Side-chain replacements in an antibody Fv against a DUF5615 domain-containing protein

Target, a DUF5615 domain-containing protein from Actinomycetota (residues carry no prefix): MRLILDEMHAAVIAETLRDDGHDVVAVTEMPDLRGISDENLLEYGAVAERAVVTENIGDFVAIARRWVAAETPHAGLILTNPTRFNRASLAYPGVVIVALRDLLETSPITGDSWFWWL

Starting Fv (heavy chain H: and light chain L:, each numbered sequentially): VH: EVQLQESGPSLVKPSQTLSLTCSVTGDSITNDSWNWIRKFPGNKLEYMGYISYNGRTDYSPSLKSRISITRDTSKNQHYLQLNSVTSEDTATYYCASAILDDKYGRMYWGQGTTLTVSS VL: DIVMTQSHKFMSTSVGHRVSITCKASQDISIFVAWYQQKPGQSPKLLIYWADKRETGVPDRFTGSGSGTDFTLTISNVQSEDLADYFCQQLFLFPLTFGGGTKLEIK

Co-folded model of the target and the binder:
Amino acid sequence: MRLILDEMHAAVIAETLRDDGHDVVAVTEMPDLRGISDENLLEYGAVAERAVVTENIGDFVAIARRWVAAETPHAGLILTNPTRFNRASLAYPGVVIVALRDLLETSPITGDSWFWWL
Amino acid sequence: EVQLQESGPSLVKPSQTLSLTCSVTGDSITNDSWNWIRKFPGNKLEYMGYISYNGRTDYSPSLKSRISITRDTSKNQHYLQLNSVTSEDTATYYCASAILDDKYGRMYWGQGTTLTVSS
Amino acid sequence: DIVMTQSHKFMSTSVGHRVSITCKASQDISIFVAWYQQKPGQSPKLLIYWADKRETGVPDRFTGSGSGTDFTLTISNVQSEDLADYFCQQLFLFPLTFGGGTKLEIK
């Protein structure tokens, strides 16, 4: 499973997961993607075969529903609840890292156009 | 530059409520996480809890039943309340700001205020 | 809770020498460790964050190293003003626990 973190998620999460041997990148590490719209990020993920990790749940779910109706696949969405994954805590990166590490090591998610609540 | 100053009583009786204020200058509560830490007479540090810029709180499990952290954004202040104190709550109390940027590893401490619980 | 252990409560050294202060986490915390210096009568000051990143204004004789469970603060060319307590803190999972501290004495 290959991941891309949206702009709201800290780059250190991607760096740590790469040190574990996982294929994870962050929008904040990629100058050409800074300021990317939610739909363009989902499109980037579809082309790059990377599931998008986002806390912008409402916008991405609405986009993904339109894509399903148009028979346009995406590479997956991983949804992070801002209450559980509170970016205003110094422990925020650790909580996300633990949850993504568990998903990457244990879940046999296959196919396209899936959602996962982290 | 953020500056932090703790204030409150230096002496509290057992069973009373400890109340401390942290005054913040040079920044606002809107972008930071605000933490309370205490240092016991034996030099052991205990992380107590925080209030975030969005009002979210979390408390260390050992204190969760008696601690409250609140804020007043108009005054740039946040507050620690600890109920039902005993002599084991005698400590130097620190507030600390956490800068929430890409680093997520930087905490800056106030001067500390010593509080004694004694009958 | 993640337990942070500093095995040496006291260390003594001489000006110009090198000293290493260790901290061990009870579980893998990746790089999410900070080191603080607390001089007598002062509040703690940040030295190192993310295991090896030096805070602005900290002399380069202070270096941090380690990842996973074992972390080290090394002070090269120790100066008389380095007389302080040194604490590690993990910032991986709540609550953000501290080590027991190491008091450095300079002879």

All structures and effects on binding are computed from predicted models of the interface, not measured.

1. The first candidate has leucine in place of H:Ala98 (CDR-H3) and serine in place of L:Phe32 (CDR-L1). It ranks far worse than the starting design. Originally H:Ala98 lies against target Leu90, and L:Phe32 covers hydrophobic Val12, Pro93 and Ile97. The candidate cannot be placed reliably on the target, so its contacts are unknown. Leucine may crowd Leu90, or serine may leave the hydrophobic patch uncovered.

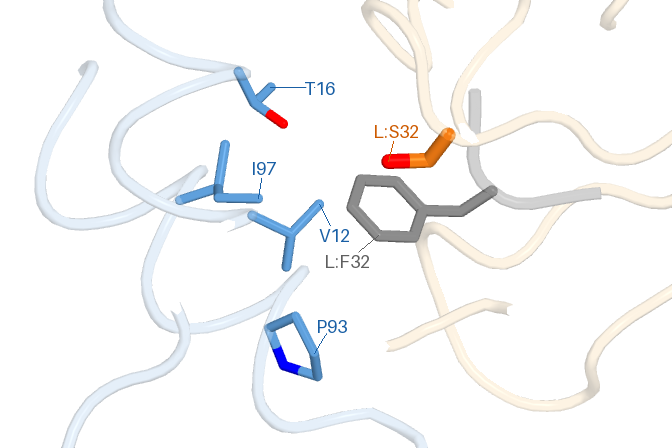
Serine in place of L:Phe32 beside Val12, Thr16, Pro93 and Ile97, with the old side chain gray, the new one orange and target residues blue. These views use one predicted model apiece and draw its polar contacts as dashes; the text goes by what most predictions agree on, which may be fewer bonds.

2. Histidine in place of H:Tyr50 (CDR-H2), with tyrosine in place of L:Phe92 (CDR-L3), is predicted to bind far worse. In the starting design, H:Tyr50 hydrogen-bonds to Asn86 and rests on Ser89 in a target loop, while L:Phe92 lies over helical Gly94, Ile97 and Val98. No dependable arrangement emerges. The shorter histidine may not reach the loop, and an added hydroxyl may fit poorly on the nonpolar helix face.

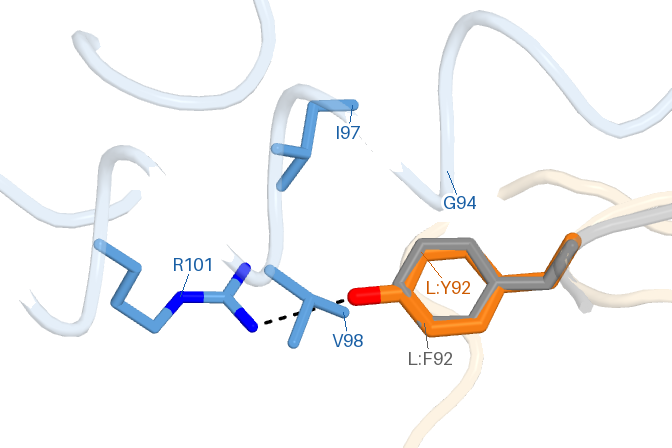
Tyrosine in place of L:Phe92, with Gly94, Ile97, Val98 and Arg101.

3. Valine in place of L:Leu91 and glycine in place of L:Leu93, both in CDR-L3, are together predicted to impair binding greatly. The original leucines contact Leu90 (from L:Leu91) and Val95 and Val98 (from L:Leu93). The candidate's position is uncertain, but both replacements remove hydrophobic bulk that this interface may depend on. The starting design remains the current lead.

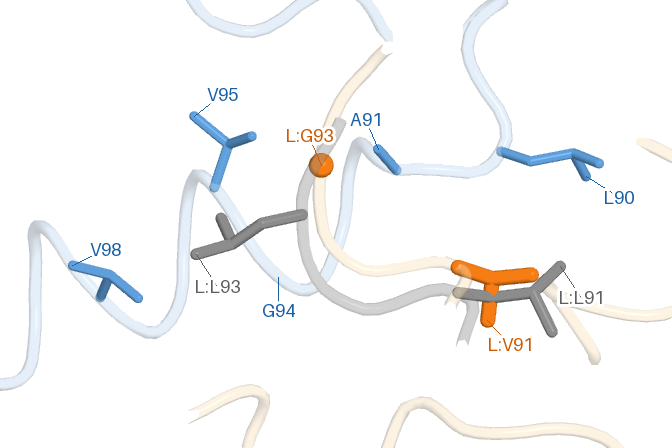
Valine in place of L:Leu91 and glycine in place of L:Leu93, with Leu90, Ala91, Gly94, Val95 and Val98.

4. With serine in place of H:Asn54 (CDR-H2) and glutamate in place of L:Phe92, the candidate ranks far worse. Its binding mode is unresolved. H:Asn54 only grazes Asn86 and Ala88 in the current lead, so suspicion falls on the glutamate, which substitutes a charge for the ring covering Gly94, Ile97 and Val98.

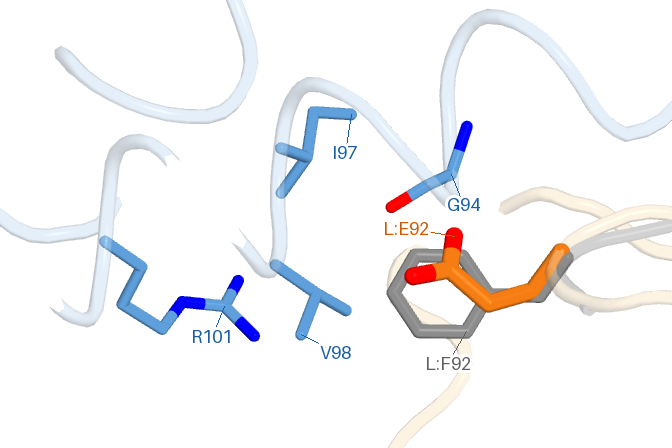
Glutamate in place of L:Phe92, overlaid on the earlier design's pose, with Gly94, Ile97, Val98 and Arg101.

5. Aspartate in place of H:Arg56 (CDR-H2) and tyrosine in place of L:Ser30 (CDR-L1) are predicted to improve binding. Where the arginine simply leans on Asn86, H:Asp56 forms a hydrogen bond with it. The serine hardly reaches Thr16, whereas L:Tyr30 lies against Thr16, Asp20 and Ile97 and hydrogen-bonds to Arg101. A ring with a polar tip plausibly suits this mixed hydrophobic and charged surface, although either replacement could supply the gain. This candidate becomes the current lead.

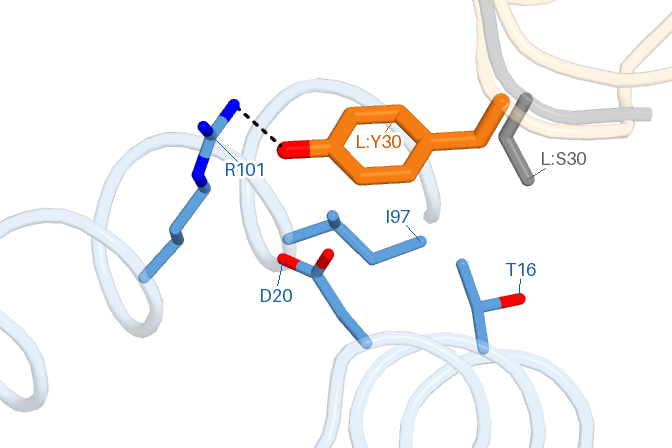
Tyrosine in place of L:Ser30, with Thr16, Asp20, Ile97 and Arg101.

6. A candidate with tryptophan in place of H:Asp56 and aspartate in place of L:Leu96 (CDR-L3) ranks worse than the current lead. Tryptophan contacts Thr83 and Asn86 but gives up the hydrogen bond to Asn86. L:Leu96 sits against Leu90, which the aspartate scarcely meets. The lost bond and a charge beside a hydrophobic side chain are both plausible costs.

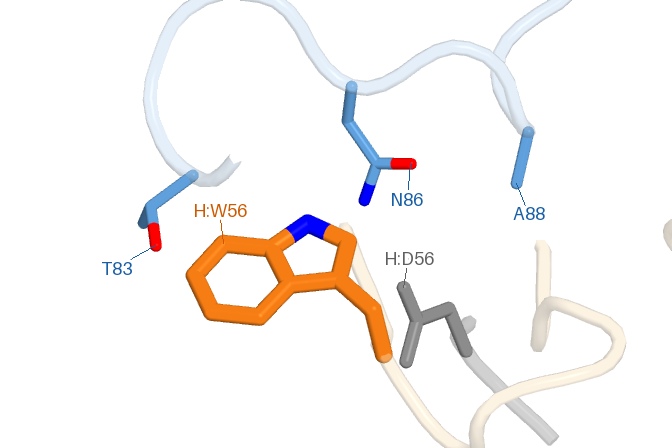
Tryptophan in place of H:Asp56, with Thr83, Asn86 and Ala88.

7. Aspartate in place of H:Leu100 (CDR-H3), combined with proline in place of L:Leu96, is predicted to bind better. H:Asp100 trades the leucine's contacts with Ala88 and Leu90 for a salt bridge to Arg87, and proline keeps a nonpolar contact with Leu90. Neighbors adjust: framework H:Tyr47 now meets Leu90, and H:Ser33 lies against Ala88 and hydrogen-bonds to its backbone. H:Ser52 leaves Ala88, H:Ala98 leaves Leu90, and H:Tyr104 loses its bond to the Arg87 backbone. The charge pair and repacking apparently outweigh these losses, and both replacements enter the current lead.

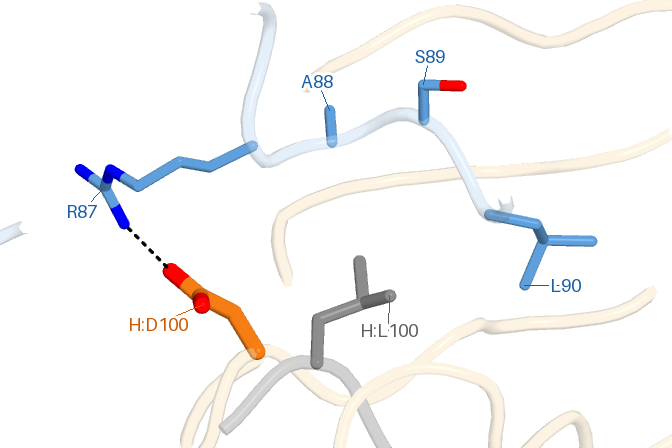
Aspartate in place of H:Leu100, with Arg87, Ala88, Ser89 and Leu90.

8. Tyrosine in place of H:Asp100 and glutamate in place of L:Phe92 give a candidate that ranks far worse. The prediction settles on no trustworthy complex. Tyrosine cannot form the salt bridge to Arg87, and glutamate again removes the ring from the hydrophobic helix face. Its recurrence from candidate 4 implicates the glutamate without isolating it.

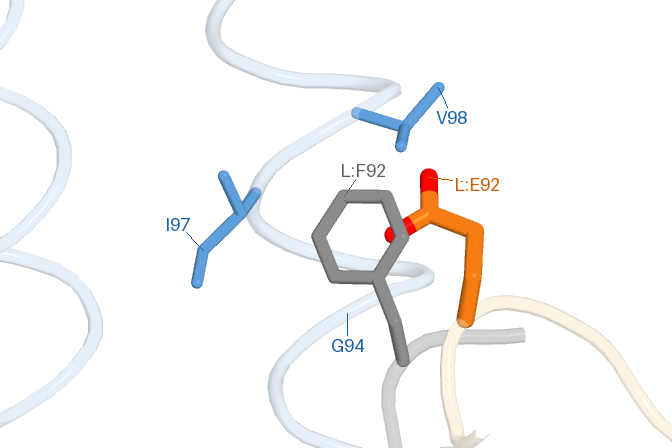
Glutamate in place of L:Phe92, with Gly94, Ile97 and Val98.

9. Valine in place of L:Leu91 and glycine in place of L:Leu93, the pair from candidate 3, now rank better than the current lead. Valine preserves the contact with Leu90. In this background L:Leu93 only brushes Ala91, Val95 and Val98, so little is surrendered when glycine just skims Ala91. That may explain why trimming is tolerated, but the contacts do not explain the gain. Glycine might help the loop accommodate L:Pro96. Both replacements are kept, and the reversal shows that an outcome can depend on earlier changes.

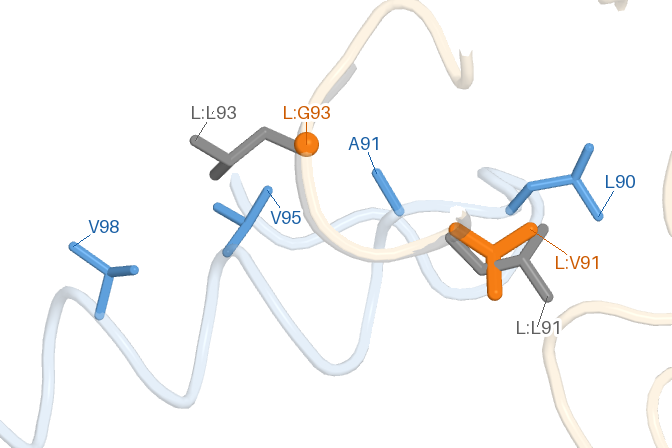
Valine in place of L:Leu91 and glycine in place of L:Leu93, with Leu90, Ala91, Val95 and Val98.

10. Methionine in place of H:Tyr50, with asparagine in place of L:Tyr30, is predicted to impair binding. Methionine keeps Ser89 but exchanges Ala88 for Asn86, and H:Asp56 loses its bond to Asn86. In the current lead L:Tyr30 covers Thr16, Asp20 and Ile97 and hydrogen-bonds to both Asp20 and Arg101; asparagine retains only a faint contact with Thr16. L:Phe92 also slips off Ile97. Losses on both chains probably contribute.

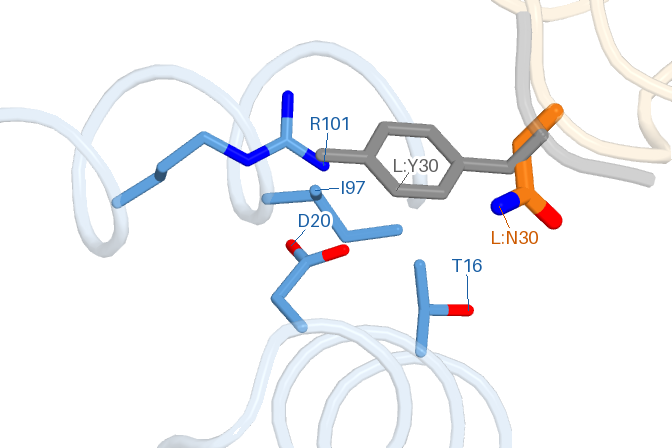
Asparagine in place of L:Tyr30, with Thr16, Asp20, Ile97 and Arg101.

11. With arginine in place of L:Phe92 and asparagine in place of L:Gly93, the Fv is predicted to bind far worse. Arginine keeps Val98 but not Gly94 or Ile97, and asparagine adds only a glancing approach to Val95. H:Tyr104 also comes away from Ala10, Tyr92 and Pro93. New contacts from H:Tyr53 to Arg87 and Ala88, and from H:Lys103 to Ala10, evidently do not compensate. The phenylalanine may help seat the whole Fv.

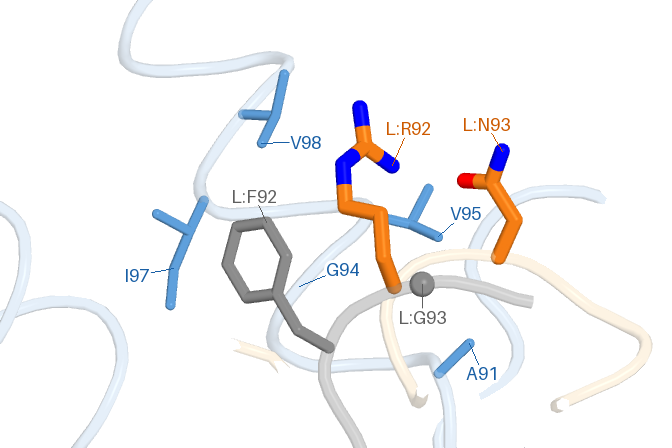
Arginine in place of L:Phe92 and asparagine in place of L:Gly93, with Ala91, Gly94, Val95, Ile97 and Val98.

12. Aspartate in place of H:Ser52 and asparagine in place of H:Asp56, both in CDR-H2, leave the ranking about the same. H:Asp52 hydrogen-bonds to Asn86, which the serine hardly touches, while H:Asn56 loses that bond. H:Tyr50 shifts from Ala88 to Asn86 and bonds to it too. Asn86 thus seems able to take its partner from more than one position. The current lead is unchanged.

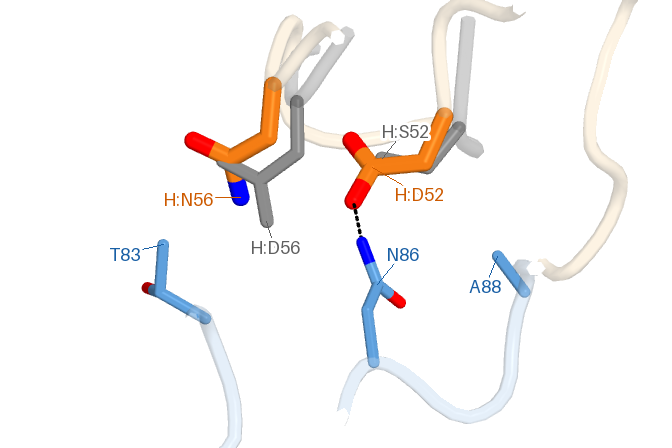
Aspartate in place of H:Ser52 and asparagine in place of H:Asp56, with Thr83, Asn86 and Ala88.

13. The candidate carrying glutamine in place of H:Tyr50 and lysine in place of H:Asp102 (CDR-H3) ranks worse. Glutamine holds Ser89 but loses Ala88, and the H:Asp56 bond to Asn86 disappears, although H:Tyr53 picks up Ala88 and H:Ala98 regains Leu90. Neither residue at H:102 contacts the target consistently. Loss of the tyrosine is therefore the likelier cause, though the charge reversal could act indirectly.

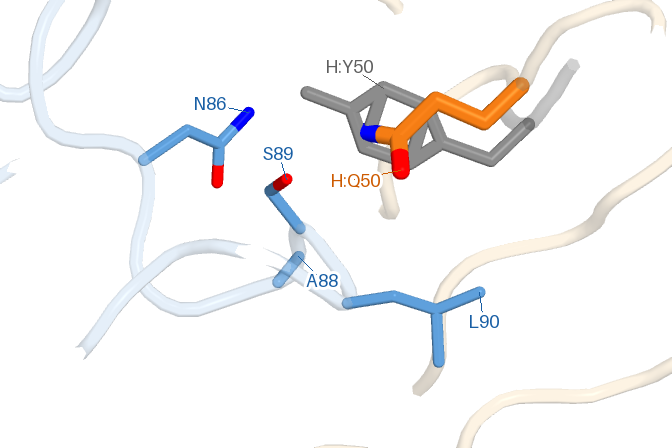
Glutamine in place of H:Tyr50, with Asn86, Ala88, Ser89 and Leu90.

14. Aspartate in place of L:Tyr30 and alanine in place of L:Pro96 are predicted to bind worse than the current lead. Aspartate keeps Thr16 and forms a salt bridge to Arg101, but it sits near the like-charged Asp20 and no longer covers Ile97, which L:Phe92 also loses. Alanine still touches Leu90. Repulsion and lost packing probably outweigh the salt bridge, though losing the rigid proline may also matter.

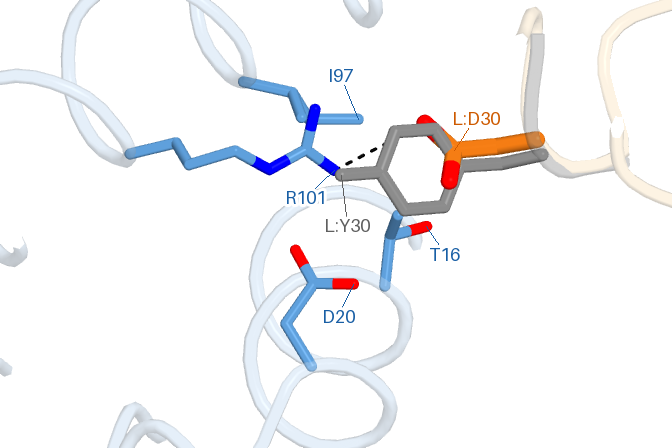
Aspartate in place of L:Tyr30, with Thr16, Asp20, Ile97 and Arg101.

Candidate 9 is the best design overall, ranking far better than the start with a confidently predicted interface. It carries H:Asp56, H:Asp100, L:Tyr30, L:Val91, L:Gly93 and L:Pro96.

Final Fv: VH: EVQLQESGPSLVKPSQTLSLTCSVTGDSITNDSWNWIRKFPGNKLEYMGYISYNGDTDYSPSLKSRISITRDTSKNQHYLQLNSVTSEDTATYYCASAIDDDKYGRMYWGQGTTLTVSS VL: DIVMTQSHKFMSTSVGHRVSITCKASQDIYIFVAWYQQKPGQSPKLLIYWADKRETGVPDRFTGSGSGTDFTLTISNVQSEDLADYFCQQVFGFPPTFGGGTKLEIK

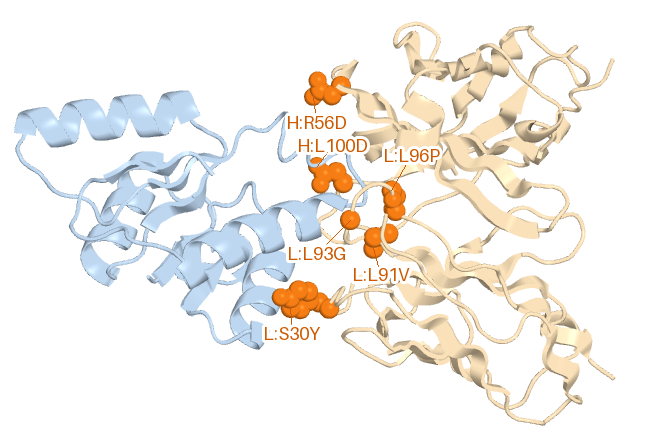
The final complex, with the target pale blue, the Fv pale orange and side chains that differ from the start as orange spheres.

Because all replacements were made in pairs, preferences at single positions are inferences. On the target's helices, the predictions favor aromatic cover: L:Phe92 over Gly94, Ile97 and Val98, L:Phe32 over Val12, Pro93 and Ile97, and L:Trp50 on Val12. H:Tyr104 spans Ala10, Arg87, Tyr92 and Pro93. At L:30 they favor tyrosine, which reaches Ile97 while hydrogen-bonding to the oppositely charged Asp20 and Arg101.

At the target loop from Asn86 to Leu90, they favor aspartate at H:100 for Arg87, a hydrogen-bonding partner for Asn86 such as aspartate at H:56 or H:52, and H:Tyr50 and H:Ser33 against Ala88. Leu90 is best enclosed by H:Tyr47, H:Met107 and compact nonpolar residues at L:91 and L:96. Glycine at L:93, with valine at L:91, is favored only once the earlier gains are in place.

The predictions argue against replacing L:Phe92, even with tyrosine, against giving up the rings at H:50, L:30 or L:32, and against putting a charge beside Leu90 at L:96 or an acid next to Asp20.